# Fitting a minibinder to a helix and strand of Deba_3162

A helix lying beside an open β-strand sets a binder two chemical tasks at once: the strand's backbone needs precisely aligned hydrogen-bond partners, while the helix presents an uneven mix of nonpolar and charged groups. The bacterial UPF0102 protein Deba_3162 poses this problem to a 67-residue minibinder. All structures and effects on binding described here are computed predictions, not laboratory measurements.

Target sequence: MPRPRLGEEAEALARGRLEALGMRVVGANVRTTAGELDLIAWDGDVLVFVEVKGRSGAACGLPEEAVDARKRRRLAQAAQAYLAGAPGPPVCRFDVVAVDLAAGGARVRHLPDAFRPGD

Starting binder: MPRRYRVRSFLAASRPGVVVLIVTQLNSDDPNEPWAYLVRDRLEPLPDQEIDNDRDLERFLRRVLRR

A model of the two together, with the target as the first chain:
């Protein structure tokens, strides 16, 4: 069953936002043994794992909901799996990009350092 | 004071023929919430540019997004 275009559009918009901020996107929809990572990007020497949250309709304009503790743990495990082949993992960070799709365009908010694993 | 904007654009690397526009209001109290648009059927980014008012932004967007 094909997934709706909302997720693909939100991810493309989020990628553009990160690039406008000067980040270098190196991965998209990366599958690991512990789960999927939406976007992976360098912000200078910091490797950033970015969760994309797309919203449309009545949800647009509402405050961004926090990533819950279970989701944080799954994302941290996926990030660890992604880094497993690296001989000295870089400093890492987890960000959220919230994409509110609305008539006439999308609002794209970047929430750096949105959570830390284990917090 | 008229609102001023910066337009930047980037290829959507995973989606051939799509460009993402990022429109940031330069004289905003909240510059962290730019508007973004998908431009289909475009192989190259648009030049970076500044737009000096709302009317010119609307005209620019109508031209670029009309597909």
């Amino acid at each position: 069953m094909p997934r709706p275009r909302l997720g693909e559009e939100a991810e493309a918009l989020a990628r553009g936002r990160l690039e406008a901020l000067g980040m270098r996107v190196v991965g998209a929809n990366v599958r690991t043994t512990a789960g999927e990572l939406d976007l992976i990007a360098w912000d200078g020497d910091v490797l950033v794992f970015v969760e994309v949250k797309g919203r449309s309709g009545a949800a647009c304009g509402l405050p961004e909901e926090a990533v819950d503790a279970r989701k944080r743990r799954r994302l941290a495990q996926a990030a660890q799996a992604y880094l497993a082949g690296a001989p000295g993992p870089p400093v890492c960070r987890f960000d959220v990009v919230a994409v509110d799709l609305a008539a006439g365009g999308a609002r794209v908010r970047h929430l750096p350092d949105a959570f830390r694993p284990g917090d | 004071m008229p609102r001023r904007y910066r337009v930047r654009s980037f290829l959507a690397a995973s989606r051939p023929g799509v460009v993402v526009l990022i429109v940031t209001q330069l004289n905003s109290d909240d510059p962290n919430e730019p508007w973004a648009y998908l431009v289909r059927d475009r192989l190259e980014p648009l030049p970076d540019q500044e737009i000096d008012n709302d009317r010119d932004l609307e005209r620019f967007l109508r031209r670029v997004l009309r597909r």

Each candidate is made from the incumbent, the best design so far, and compared with it. Residues belong to the binder unless identified as the target's.

## The pairing strand and its neighbours

Candidate 1, A13V+W35Q, is predicted to bind far worse than the starting design. Originally, loop residue A13 just grazes target R15, while W35, on the third strand, lies against target G105, A106 and R107. Valine adds bulk to the loop and glutamine removes a broad aromatic surface. The candidate cannot be placed reliably on the target, so neither mutation can be singled out.

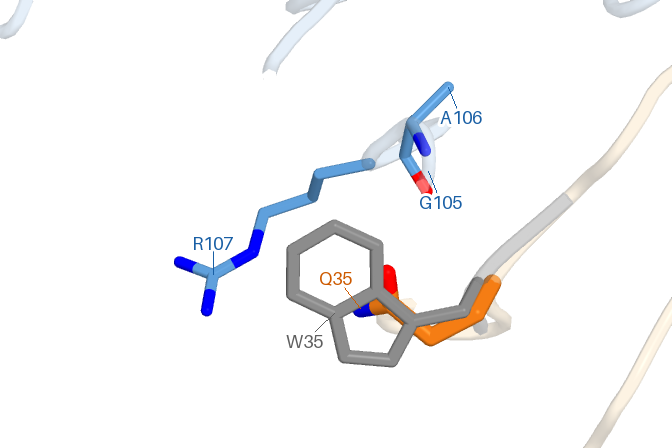
W35Q beside target G105, A106 and R107, with the old side chain in gray, the new one in orange and target residues in blue. Only one of the repeated predictions is pictured each time, with dashes for its possible hydrogen bonds; only those that persist from model to model count as bonds in the text.

With F10Q+Y37F, candidate 2, the modelled interface deteriorates. In the incumbent, F10 reaches from the first strand to cover target helix residues G16, E19 and A20, and Y37 rests on target G104 and G105. No dependable complex emerges. Glutamine may cover the helix less well than a flat ring, although the loss of the tyrosine hydroxyl could also matter.

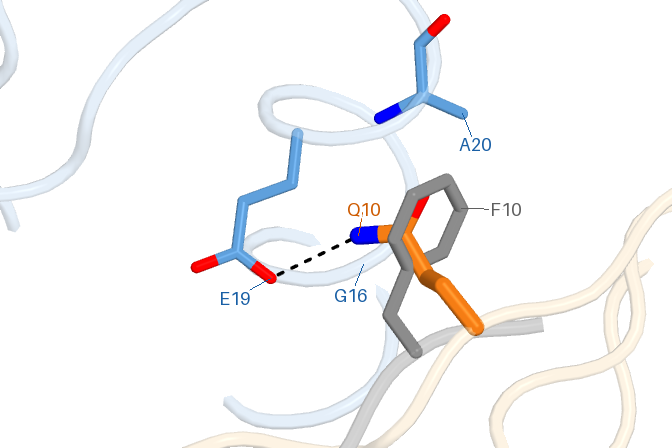
F10Q with target G16, E19 and A20.

Candidate 3 carries R8P+A36T and is predicted to bind worse. First-strand R8 normally hydrogen-bonds to the backbone of target A20, while A36 touches target L13 and pairs with the backbone of target A106. Proline cannot donate a hydrogen bond and often distorts strands, and threonine puts a branch close to the target. Either could explain why the binding position becomes uncertain.

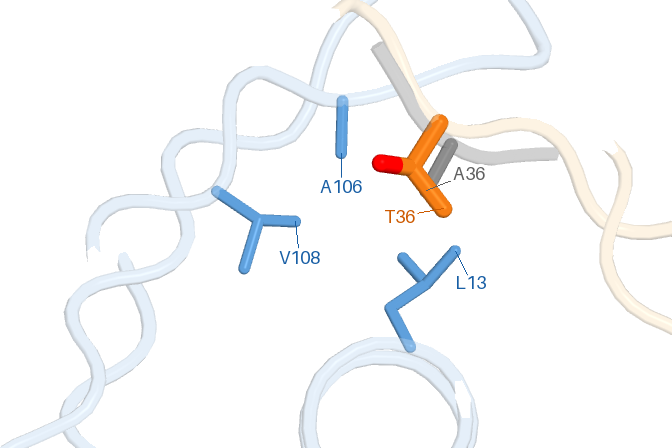
A36T among target L13, A106 and V108.

P34Y+R40Q makes the modelled interface deteriorate in candidate 4. These residues lie toward opposite ends of the third strand: P34 meets target R17 and pairs with target V108, and R40 forms a salt bridge with target E9. The new contacts cannot be read with confidence, but tyrosine may be too large for its space, and glutamine gives up the positive charge.

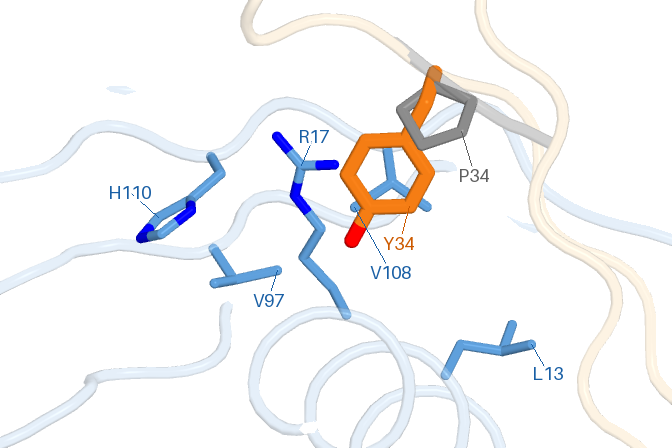
P34Y surrounded by target L13, R17, V97, V108 and H110.

Candidate 5, P34A+E44P, is predicted to bind far better and becomes the incumbent. A34 keeps proline's contacts with target R17 and V108, and loop position 44 has no lasting contact before or after. Elsewhere, N32 gains a backbone hydrogen bond with target H110, I22 reaches target R17, and R8 settles against target A20. In exchange, F10 leaves target G16, and E33 loses its backbone hydrogen bond to target R107 and its packing against target R109. Removing proline's rigid ring plausibly lets the strand align better, though this candidate alone cannot separate the mutations.

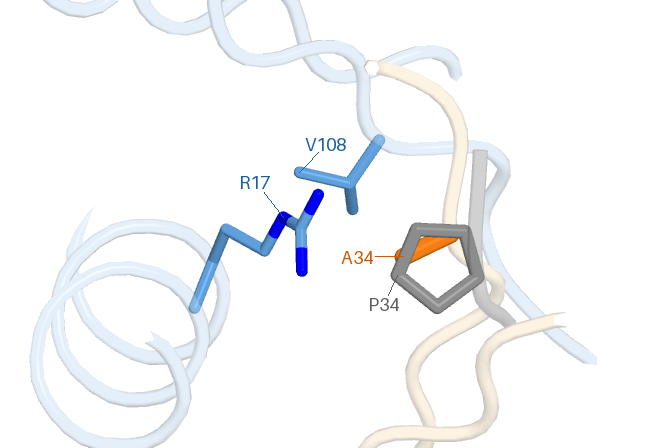
P34A next to target R17 and V108.

In candidate 6, A34I+Y37L, the modelled interface deteriorates sharply. No trustworthy arrangement replaces the one in which A34 meets target R17 and V108 and Y37 covers target G104 and G105. Isoleucine generally suits strands, so crowding is a likelier problem than backbone preference. Leucine may also be a poor substitute for a ring lying over glycines.

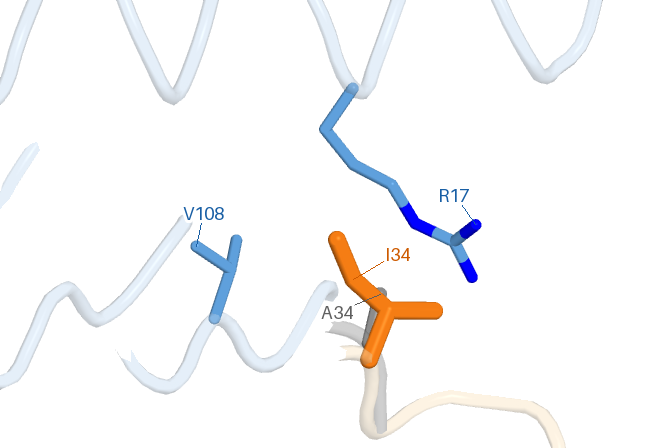
A34I next to target R17 and V108.

## The charged flanks and the central sheet

Candidate 7 introduces N32E+R40M and is predicted to bind worse. Loop position 32 retains its backbone hydrogen bonds to target R17 and H110, trading its packing against target H110 for a salt bridge with target R109. M40 loses the salt bridge with target E9 and finds no steady partner. W35 also slips off target A106, and Y37 off target G104. The new charge pair apparently does not repay these losses.

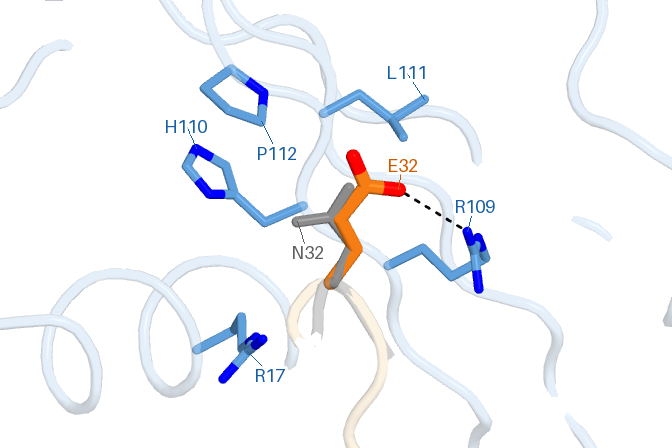
N32E with target R17, R109, H110, L111 and P112.

For V20N+W35Y, candidate 8, predicted binding is far worse. V20, on the second strand, sits against target L13 and G16. Asparagine stays by target G16 and hydrogen-bonds to the backbone of target A12, but abandons the leucine. Y35 keeps tryptophan's contact with target R107 without that to target A106, while E33 regains packing against target R109. A polar amide on a nonpolar patch is a plausible cost, though not an isolated one.

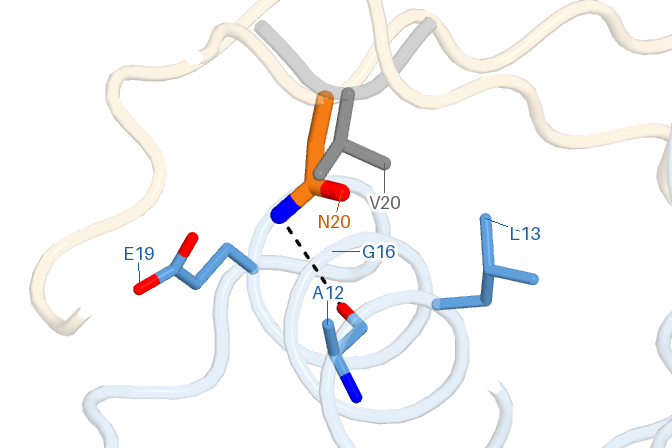
V20N facing target A12, L13, G16 and E19.

The modelled interface deteriorates severely with E33D+A36M, candidate 9. In the incumbent, E33 lies along target R107, and A36 fits against target L13 while pairing with target A106. Aspartate shortens the reach of position 33, and methionine demands much more room at 36. Crowding could pry the strands apart, but the complex is too uncertain to show this.

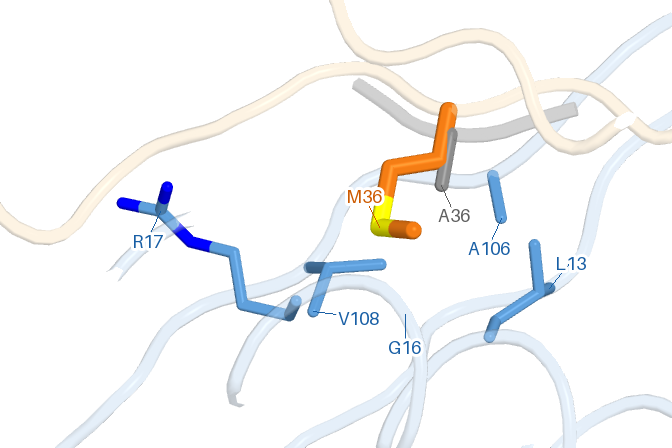
A36M among target L13, G16, R17, A106 and V108.

## Along the target helix

Candidate 10, R8Q+S14D, is predicted to bind better, and both mutations are carried forward. Q8 preserves arginine's packing against target A20 and the hydrogen bond to its backbone, so those contacts need no positive charge. Loop position 14 has no persistent contact as either residue, while F10 returns to target G16. Both mutations lower the binder's net charge, which might help near the target's arginines, but the contacts explain little of the gain.

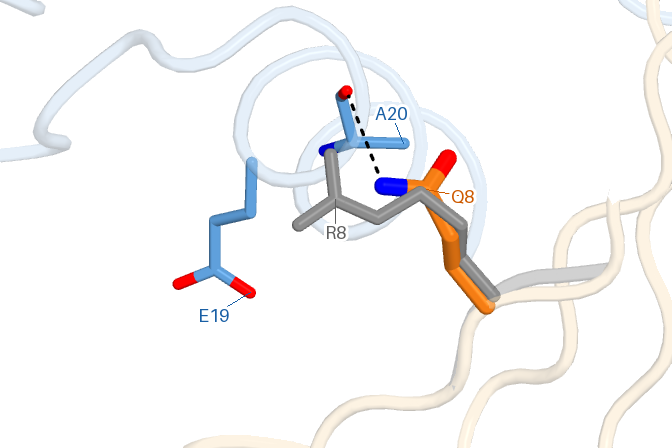
R8Q beside target E19 and A20.

With L38V+L65T, the modelled interface of candidate 11 deteriorates. L38 extends from the third strand to target E9 and L13, which the shorter valine only brushes, and V20 loses touch with target G16. Lost reach is the simplest reading. Position 65, in the binder's helix, makes no steady target contact in either form, although threonine there could unsettle the fold.

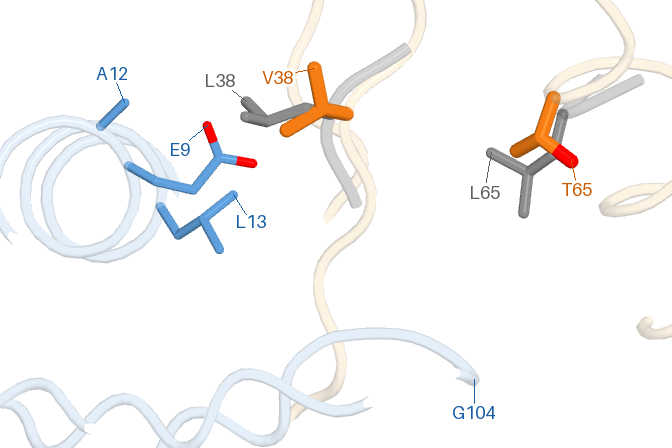
L38V+L65T, shown with target E9, A12, L13 and G104.

Candidate 12 combines V20W+A36M and is predicted to bind much worse. Position 20 shifts from target L13 and G16 to target A12 and L13. M36 keeps alanine's contacts and adds target G16 and V108. Meanwhile, F10 loses target E19, and I22 loses target G16 and A20. The larger side chains seem to prop the sheet away from the helix, making contacts at their neighbours' expense.

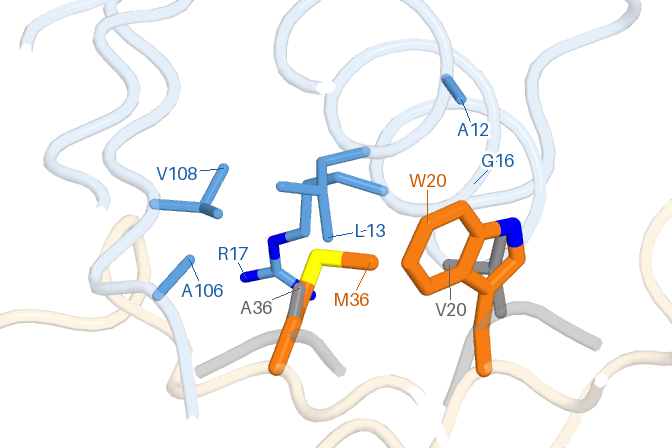
V20W+A36M with target A12, L13, G16, R17, A106 and V108.

## Opposite the target strand

A34P+D41V, candidate 13, is predicted to bind far worse. A34 contacts target R17 and pairs with target V108, whereas loop residue D41 has no regular partner on the target. The mutated binder finds no convincing placement. This fits the idea that proline hinders strand pairing, although losing a charged loop residue may contribute.

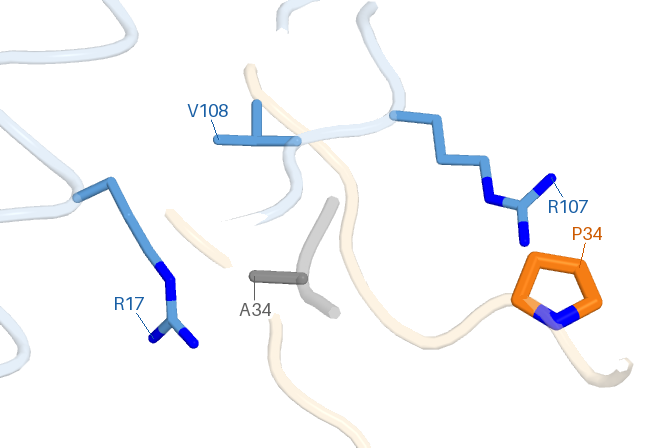
A34P laid onto the earlier design's pose, with target R17, R107 and V108.

In candidate 14, W35Q+P44E, the modelled interface improves, giving a new incumbent. By now W35 rests only on target R107, and glutamine makes just glancing contact with target A106 and R107. Position 44 regains its original glutamate, still without a steady contact. These contacts do not account for the gain. The result does suggest that P34A drove candidate 5, and that candidate 1 suffered from A13V or from its different sequence background, which included P34.

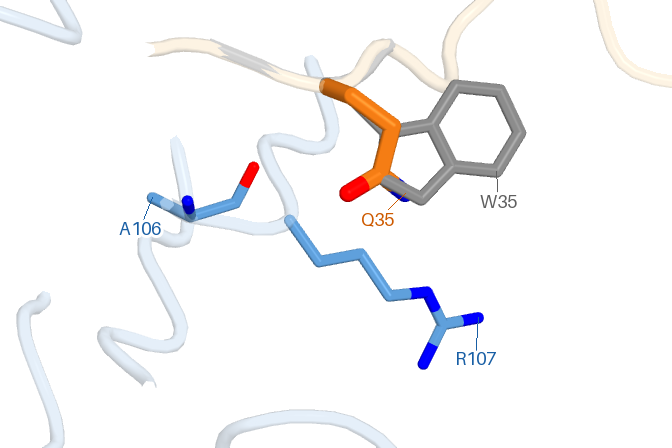
W35Q beside target A106 and R107.

## Around target R17

Candidate 15 brings I22W+Q35Y, and the modelled interface deteriorates greatly. Second-strand I22 fits against target G16, R17 and A20. Tryptophan keeps these and extends to target L13 and V108, Y35 leans on target R107, and binder R15 gains a salt bridge with target E9. However, Q8 loses its hold on target A20, and F10 leaves target G16. As in candidate 12, added bulk appears to displace neighbouring side chains from the helix.

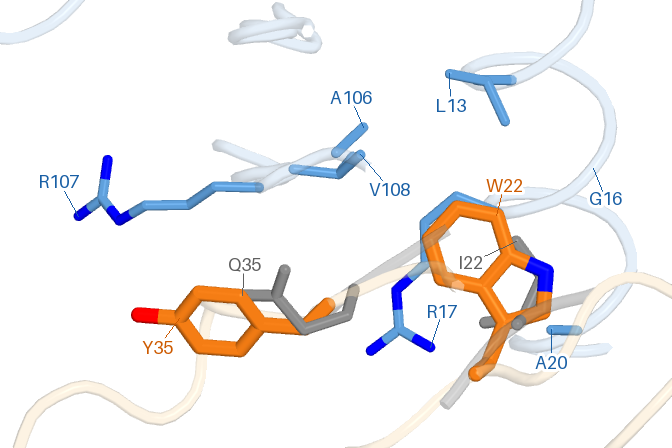
I22W+Q35Y with target L13, G16, R17, A20, A106, R107 and V108.

With I22H+N32D, candidate 16 is predicted to bind far worse. H22 hydrogen-bonds to target R17 and still touches target A20, but loses target G16. D32 retains the hydrogen bonds made by its own backbone, yet loses asparagine's packing against target H110 and the side-chain bond to that residue's backbone, consistent with aspartate lacking an amide donor. V20 also parts from target G16, and A36 from target L13. Either mutation could be responsible.

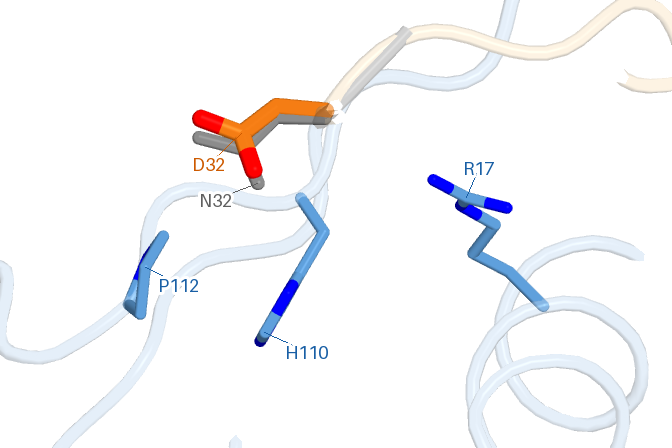
N32D near target R17, H110 and P112.

## The whole interface

The best design is candidate 14, which differs from the start by R8Q+S14D+P34A+W35Q. It is predicted to bind far better than the starting binder, and its interface is modelled with confidence.

Final binder: MPRRYRVQSFLAADRPGVVVLIVTQLNSDDPNEAQAYLVRDRLEPLPDQEIDNDRDLERFLRRVLRR

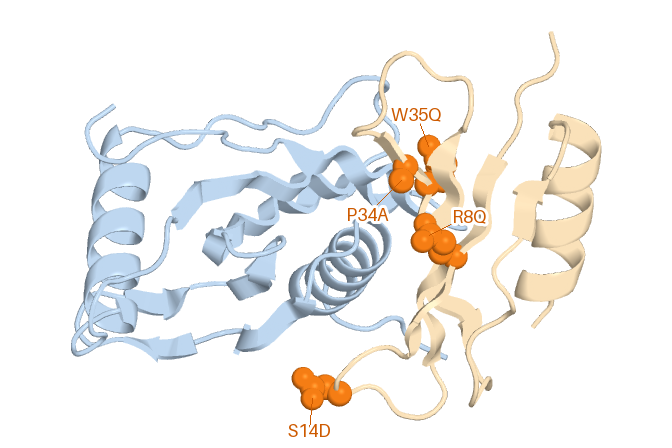
The final complex, with the target in pale blue, the binder in pale orange and side chains that differ from the start as orange spheres.

The predictions favor a binder that pairs its backbone with the target strand, joining positions 32, 34 and 36 to target H110, V108 and A106, respectively. Alanine is preferred at 34 and 36, and asparagine at 32 adds a side-chain hydrogen bond. Position 35 needs no aromatic ring in the final background.

Over the target helix, they favor medium-sized nonpolar side chains at V20, I22 and L38, with the F10 ring alongside, together covering target L13, G16 and A20. At the margins, Q8 supplies a neutral hydrogen-bond donor and Y37 lies over target G104 and G105. Complementary charges flank the site: R40 pairs with target E9, D30 with target R109, and E33 with target R107.

Because the mutations come in pairs, these preferences remain inferences. The predictions argue against proline or bulk at 34, larger residues at 36, tryptophan or polar groups at 20 and 22, a shorter side chain at 38 and loss of the charge at 40. They favor a close, even fit across the sheet over extra contacts from any one large side chain.